Client: The target is the bacterial RNA-binding protein KhpA: MFKELVEQIAKAIADHPDKVQVTEVVGERTCVLELRVAPEDLGKIIGRQGRTARAIRTILSAAATKQGKRAVLEILE

The starting nanobody is: EVQLLESGGGLVQPGGSLRLSCAASGRTFDIYAMGWFRQAPGKGREFVATISVIRGSTYYGDSVKGRFTISRDNSKNTAYLQMNSLRAEDTAVYYCAASEISIIGFYSEEYYDYWGQGTQVTVSS

Backbone model:
Amino acid sequence: MFKELVEQIAKAIADHPDKVQVTEVVGERTCVLELRVAPEDLGKIIGRQGRTARAIRTILSAAATKQGKRAVLEILE
Amino acid sequence: EVQLLESGGGLVQPGGSLRLSCAASGRTFDIYAMGWFRQAPGKGREFVATISVIRGSTYYGDSVKGRFTISRDNSKNTAYLQMNSLRAEDTAVYYCAASEISIIGFYSEEYYDYWGQGTQVTVSS
Repeated sequence: MFKELVEQIAKAIADHPDKVQVTEVVGERTCVLELRVAPEDLGKIIGRQGRTARAIRTILSAAATKQGKRAVLEILE
Repeated sequence: EVQLLESGGGLVQPGGSLRLSCAASGRTFDIYAMGWFRQAPGKGREFVATISVIRGSTYYGDSVKGRFTISRDNSKNTAYLQMNSLRAEDTAVYYCAASEISIIGFYSEEYYDYWGQGTQVTVSS
């Protein structure tokens, strides 16, 4: 569920949606979403001052609350 | 929200070692990527190290790579910075920082939401 949510948002933003990869890493009460994008898409995903990345995290956090969980976004090259 | 408190700073001779601690209180510590930054007199904050949330992957600034080690102990809600082979240019106020977002390749202070008050490290003969 969280994996697909992050994938769809990132693919909508990226110039290379085929390079978007999301891995879900599960901790005890925390789920980490590892988002990988093409290097040339990093700026778009992050946004000025991290604004885009923070927006994605906010949406992810709201979805995680529905499941009674905490979710963390990590953005990787 | 999380509150961060650094400790372990002090005066040390060149070549010496020091271990900084960052105690976290408030929300569950294990949801945060933890980082260390430093600010030398008259300079902006410089990225030192970060450690990821679950996998514990570590990343270092070029000036400290090979000499400093970041770690975390989630059972104690504490992050650590082991500083070895200290040099005069390591003199700075060291800040602990926390974020729910980790962005590889962009270790700017603007991506960290929570900050400690800082602890002074002075490397001098």

Where does it sit?

Consultant: On KhpA's strands around Val25, Val32, Glu34 and Arg70 to Ile75, the adjoining Leu76, and a helical face bearing Ile46, Ala53, Arg54 and Arg57. The nanobody's CDR1 and CDR2 loops cover the strands, while CDR3 pairs with the backbone of KhpA's Leu73 and Ile75 and reaches the helices. Numbering is sequential along each chain, with no antibody scheme. All structures and binding changes here are computed predictions, not measurements.

Client: What do I31M, S57R, S102Y and I104F do together?

Consultant: They are predicted to improve binding greatly. The binder's new Arg57 forms a salt bridge with KhpA's Glu34 and touches Leu76, despite lying near the like-charged Arg36. Tyr102 adds packing on the target's Leu76, and Phe104 extends to Glu77, while Met31 gives up contact with Thr30. Better coverage of the strand's end plausibly helps, though this variant cannot apportion credit. It becomes the parent sequence.

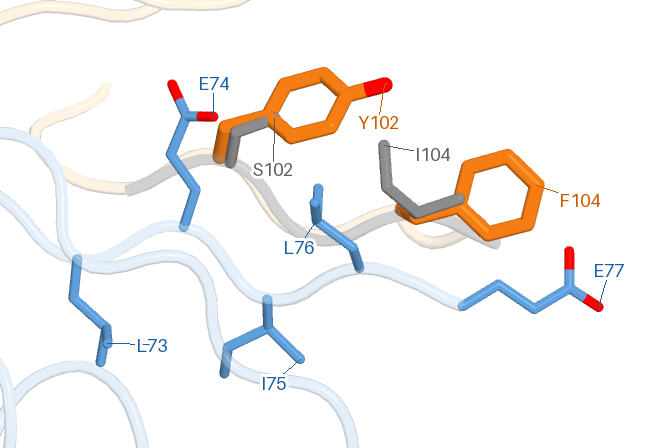
S102Y and I104F beside KhpA's Leu73 to Glu77, with old side chains gray, new ones orange and target residues blue. Throughout, dashed lines are the polar contacts of just the one model drawn; the text goes by what most predictions agree on, which may be fewer bonds.

Client: What about reverting one, with F104I?

Consultant: Predicted affinity falls, so phenylalanine stays. Isoleucine keeps the backbone hydrogen bond to KhpA's Ile75 and the packing on Leu76 and Glu77, so local contacts don't explain the loss. Farther away, the binder's Asp30 loses its hydrogen bond to the target's Thr30.

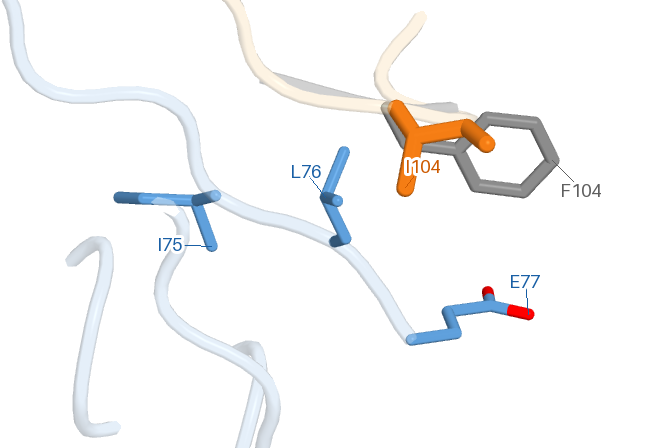
F104I beside KhpA's Ile75, Leu76 and Glu77.

Client: And S52Q, I101L, Y102T and D113F?

Consultant: The modelled interaction gets much weaker. Leu101 lacks isoleucine's contacts with KhpA's Leu73 and Ile75, Thr102 no longer reaches Leu76, and Phe113 replaces a salt bridge to Arg54 with mere packing. Gln52, like serine, only grazes the target's Glu74. The whole nanobody shifts, and its Asp30 and Met31 let go of KhpA's Arg70.

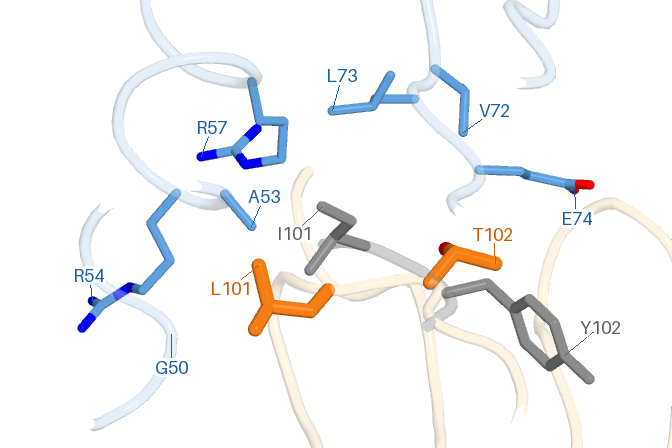
I101L and Y102T with KhpA's Ala53, Arg54, Arg57 and Val72 to Glu74.

Client: How does V53Y fare?

Consultant: It is predicted to impair binding. Tyrosine packs on the same KhpA residues as valine, Val32, Val72 and Glu74, but a backbone hydrogen bond to Glu74 gives way to a bond with Leu73's backbone. The ring may be too large to preserve this CDR2 position's fit against the strands.

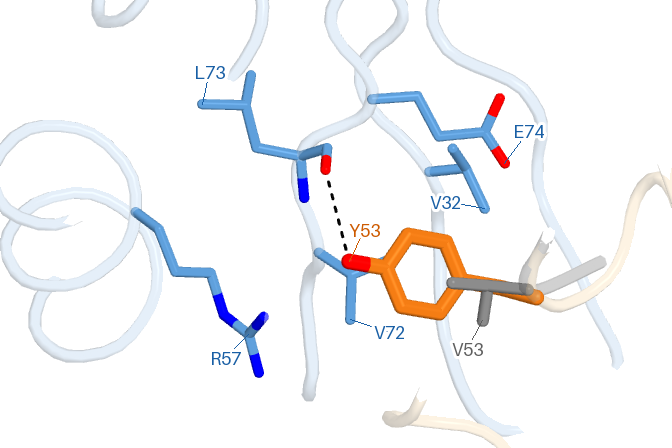
V53Y among KhpA's Val32, Val72, Leu73 and Glu74.

Client: Suppose we combine S52Y, I54S, I101L and Y102H?

Consultant: Predicted affinity falls sharply. Ser54 and His102 each hydrogen-bond to KhpA's Glu74, but their predecessors' packing on Val32 and Leu76 disappears. Tyr52 finds no lasting partner, Leu101 again misses the target's Leu73 and Ile75, and the nanobody moves. The new polar bonds apparently cannot offset the lost hydrophobic contact.

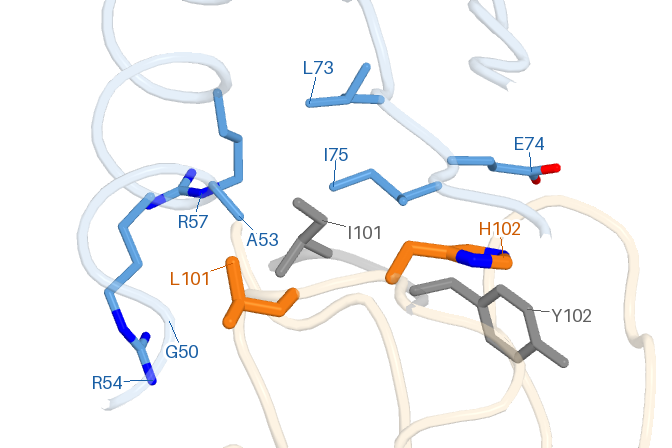
I101L and Y102H with KhpA's Ala53, Arg54 and Leu73 to Ile75.

Client: What happens with D30T, S52A, Y102F and Y111F?

Consultant: The set is predicted to be damaging. Both phenylalanines retain the tyrosines' contacts, and Ala52 stays marginal. The clearest loss is in CDR1, where Asp30 supplies a salt bridge to KhpA's Arg70 and a hydrogen bond to its Thr30. Threonine makes neither, a possible cause that this variant doesn't isolate.

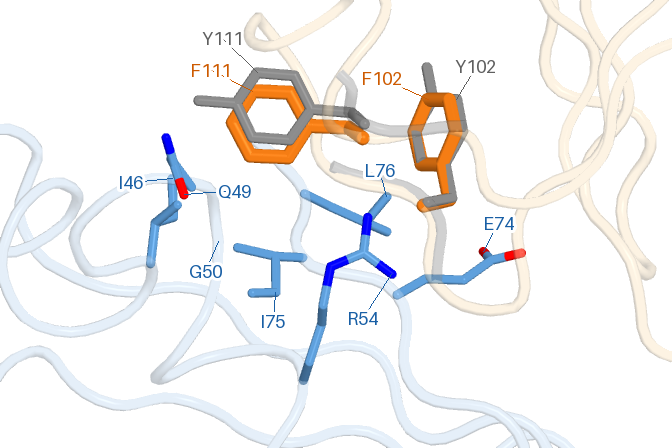
Y102F and Y111F with KhpA's Gln49, Gly50, Arg54 and Glu74 to Leu76.

Client: And I54N, E100Q, Y102V and D113G?

Consultant: These are predicted to impair binding severely. Gln100 preserves glutamate's contacts with KhpA's Arg57, but Asn54 only brushes Val32, Val102 falls short of Leu76, and Gly113 cannot pair with Arg54. The binder's Arg55 also loses its salt bridge to the target's Glu34, so both packing and charge pairing erode.

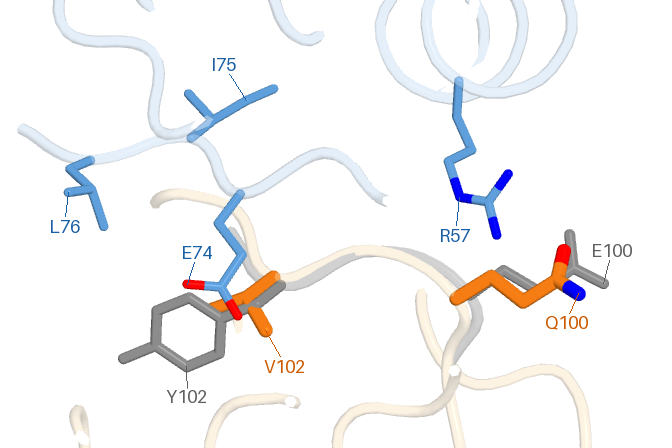
Y102V and E100Q with KhpA's Arg57 and Glu74 to Leu76.

Client: What does F104L do?

Consultant: The modelled interaction weakens. Leucine holds the backbone bond to KhpA's Ile75 and packs on Leu76, but misses Glu77. That cannot be the whole explanation, since isoleucine touches Glu77 and also falls behind. Hydrophobicity alone seems insufficient here.

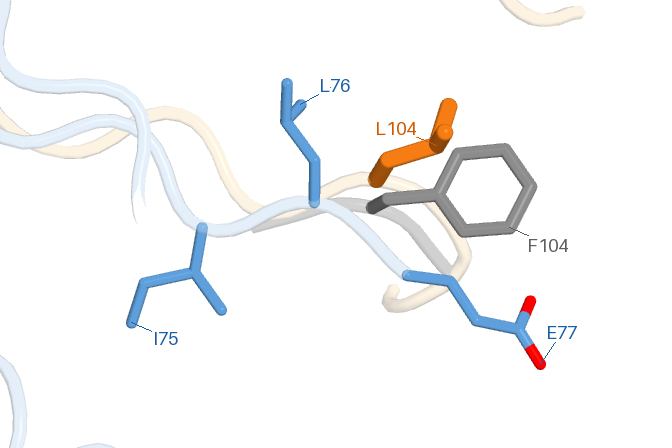
F104L beside KhpA's Ile75, Leu76 and Glu77.

Client: How about D30N, V53N, R57Y and I103Y?

Consultant: They are predicted to be tolerated, with no clear gain, so the parent sequence stands. Asn30 loses the links to KhpA's Thr30 and Arg70, and Asn53 leaves Val32. Tyr57 exchanges the Glu34 salt bridge for a hydrogen bond and removes the like-charge pairing with Arg36. Tyr103 keeps the target's Ile46 while trading Ile75 for Gly50 and Ala53. Gains and losses may cancel.

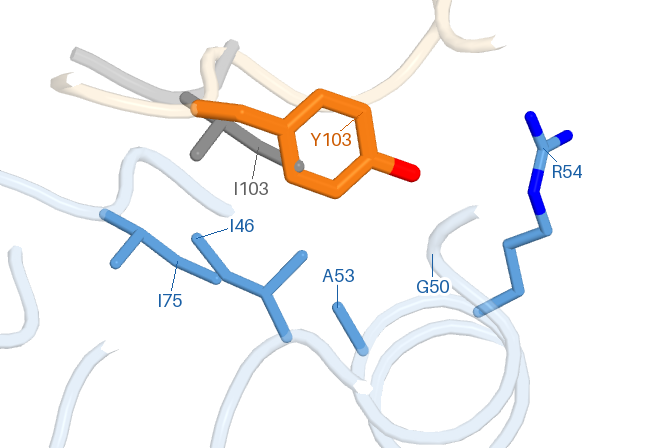
I103Y with KhpA's Ile46, Gly50, Ala53 and Ile75.

Client: And I54L, S99N, Y102L and F106W?

Consultant: Predicted affinity drops. Leu54 still rests on KhpA's Val32, and Asn99 loses only a faint touch on Arg54. The likelier costs are Leu102, which misses the target's Leu76, and Trp106, which has no stable contact where phenylalanine lies on Ile46.

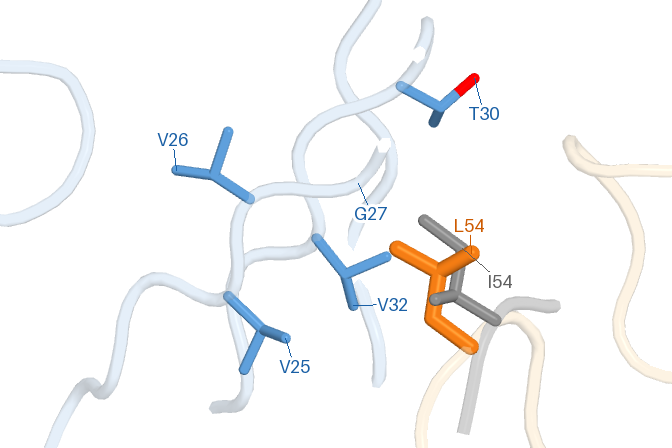
I54L near KhpA's Val25, Thr30 and Val32.

Client: What follows from D30M, I54V, E100F and Y102S?

Consultant: The combination is predicted to be very damaging. Val54 keeps its packing on KhpA's Val32, but Met30 forfeits the Arg70 salt bridge, Phe100 loses a backbone hydrogen bond involving Arg57, and Ser102 leaves Leu76 uncovered. Removing acidic side chains beside target arginines plausibly compounds the loss of the ring.

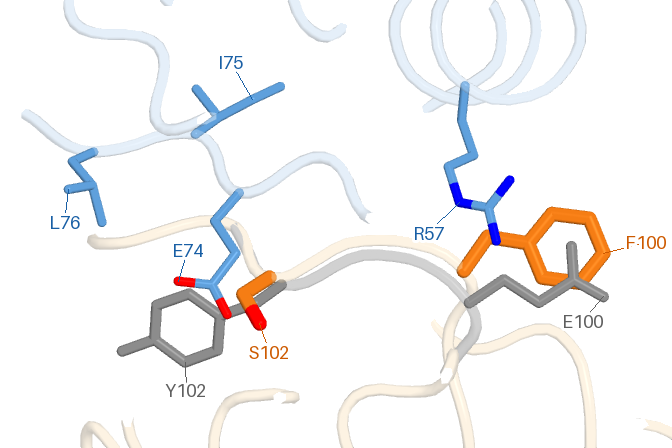
Y102S and E100F with KhpA's Arg57 and Glu74 to Leu76.

Client: What about F106W alone?

Consultant: It is predicted to impair binding. Tryptophan packs on KhpA's Ile46 as phenylalanine does, and the binder's Glu100 even gains a salt bridge to the target's Arg57. The contacts don't account for the result, though the larger ring may fit less comfortably.

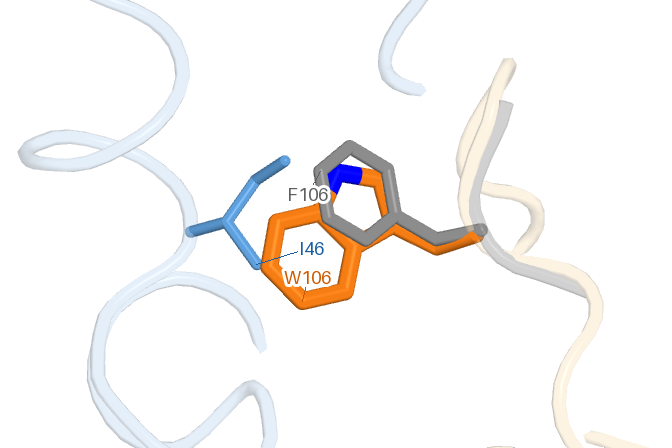
F106W beside KhpA's Ile46.

Client: And I54G?

Consultant: Predicted affinity is essentially unchanged, and isoleucine stays. Glycine gives up packing on KhpA's Val32 but gains a backbone hydrogen bond to Glu74, perhaps through added flexibility. This side chain looks dispensable, which cautions against blaming position 54 for the earlier combined losses.

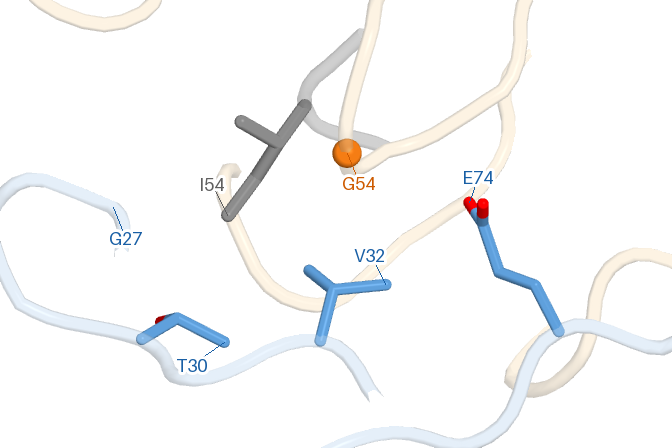
I54G near KhpA's Thr30, Val32 and Glu74.

Client: How does F104M compare?

Consultant: It is predicted to be tolerated, without displacing phenylalanine. Methionine keeps the backbone bond to KhpA's Ile75 and the packing on Leu76. It misses Glu77, so that contact appears optional. A flexible, nonpolar chain may mimic the ring's fit better than branched isoleucine or leucine.

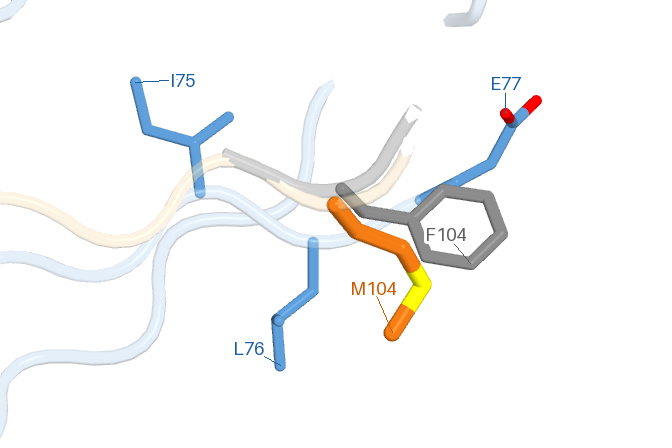
F104M beside KhpA's Ile75, Leu76 and Glu77.

Client: What does S52T do?

Consultant: The modelled interaction gets stronger. Serine hardly reaches KhpA's Glu74, whereas threonine packs against it, probably because the extra methyl group fills a small gap. Although the binder's Tyr111 loses contact with the target's Gln49, Thr52 joins the parent sequence.

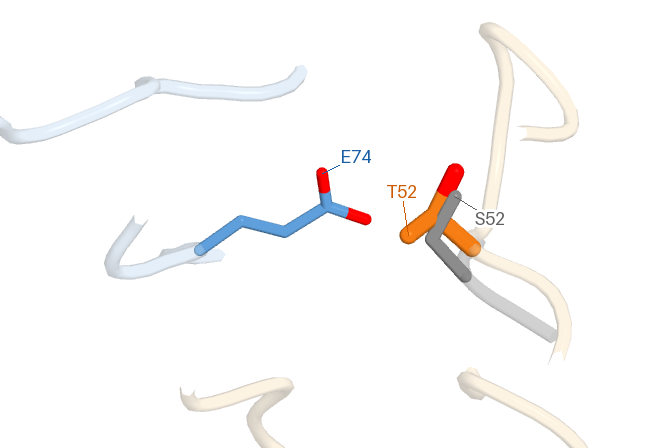
S52T beside KhpA's Glu74.

Client: And M31L, T52N, Y102S and F104G on that parent?

Consultant: Predicted affinity falls steeply. Asn52 adds a hydrogen bond to KhpA's Glu74, but Leu31 loses Val72, and Ser102 and Gly104 both abandon Leu76. Their backbone bonds to the target's Ile75 survive, suggesting that strand pairing needs side-chain packing to support it.

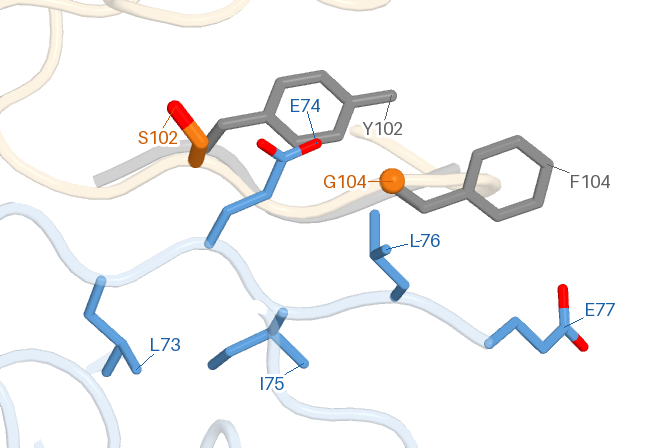
Y102S and F104G along KhpA's Leu73 to Glu77.

Client: What about F104K?

Consultant: It is predicted to be damaging. Lysine retains the backbone bond to KhpA's Ile75 and lies against Leu76 and Glu77, yet forms no salt bridge with that glutamate. The contacts show no obvious loss, but an unpaired charge beside a leucine may be costly.

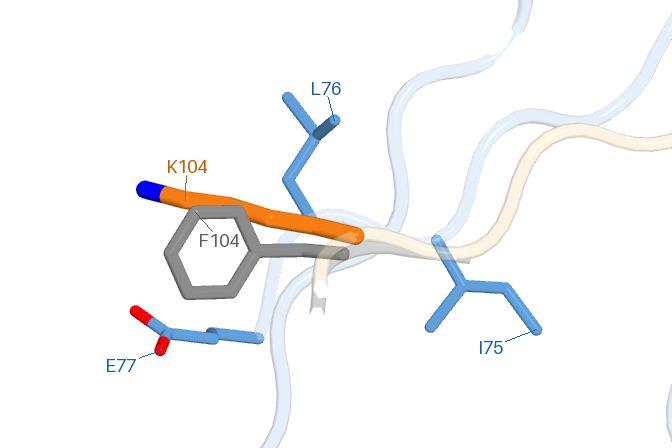
F104K beside KhpA's Ile75, Leu76 and Glu77.

Client: And F106K?

Consultant: This mutation is predicted to be advantageous and enters the parent sequence. Lysine still packs on KhpA's Ile46, presumably through its hydrocarbon stem. Elsewhere, the binder's Tyr102 gains packing on the target's Ile75, and its Ile54 on Val25. With tryptophan faring worse, a slimmer side chain may let the loop settle better; no new salt bridge explains the gain.

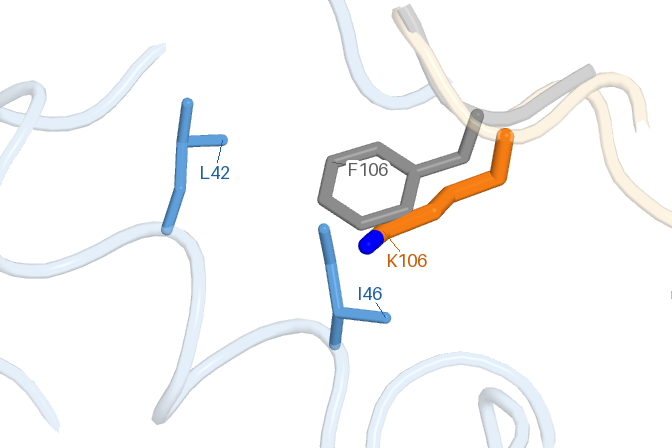
F106K near KhpA's Leu42 and Ile46.

Client: Which design comes out best overall?

Consultant: The one carrying I31M, S52T, S57R, S102Y, I104F and F106K. It is predicted to bind far better than the starting nanobody, with a confidently modelled interface.

Its sequence is: EVQLLESGGGLVQPGGSLRLSCAASGRTFDMYAMGWFRQAPGKGREFVATITVIRGRTYYGDSVKGRFTISRDNSKNTAYLQMNSLRAEDTAVYYCAASEIYIFGKYSEEYYDYWGQGTQVTVSS

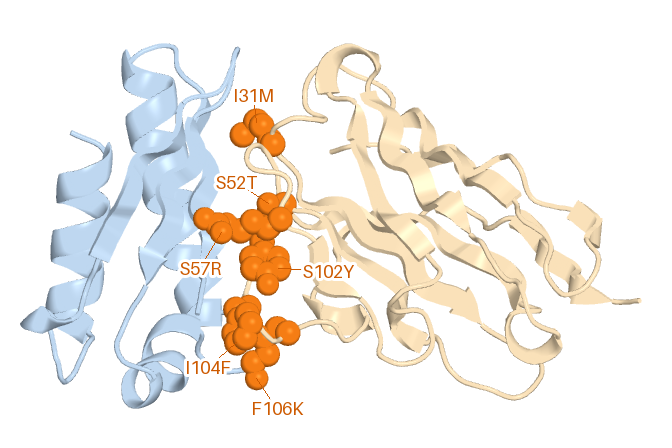
The final complex, with KhpA pale blue, the nanobody pale orange and side chains that differ from the start as orange spheres.

Client: So what does KhpA want from a binder?

Consultant: The predictions favor a CDR3 that pairs with KhpA's Ile75 backbone and covers Leu76, using tyrosine at binder position 102 and phenylalanine or methionine at 104. Ile101 and Ile103 supply hydrophobic packing against the target's helices, and at 106, beside its Ile46, lysine outperforms the aromatic rings tried. In CDR2, compact Thr52 and Val53 suit the surface around KhpA's Glu74, while position 54 is forgiving.

Complementary charges surround this core: the binder's Asp30 with KhpA's Arg70, its Asp113 with Arg54, and its Arg55 and Arg57 with Glu34. Their individual value is less certain, and the binder's Asp30 and Arg57 can be replaced within a neutral combination.

The predictions argue against tyrosine at 53, tryptophan at 106, and isoleucine, leucine or lysine at 104. They also discourage shrinking Tyr102, although that always comes with other mutations: every variant that removes its contact with KhpA's Leu76 has lower predicted affinity.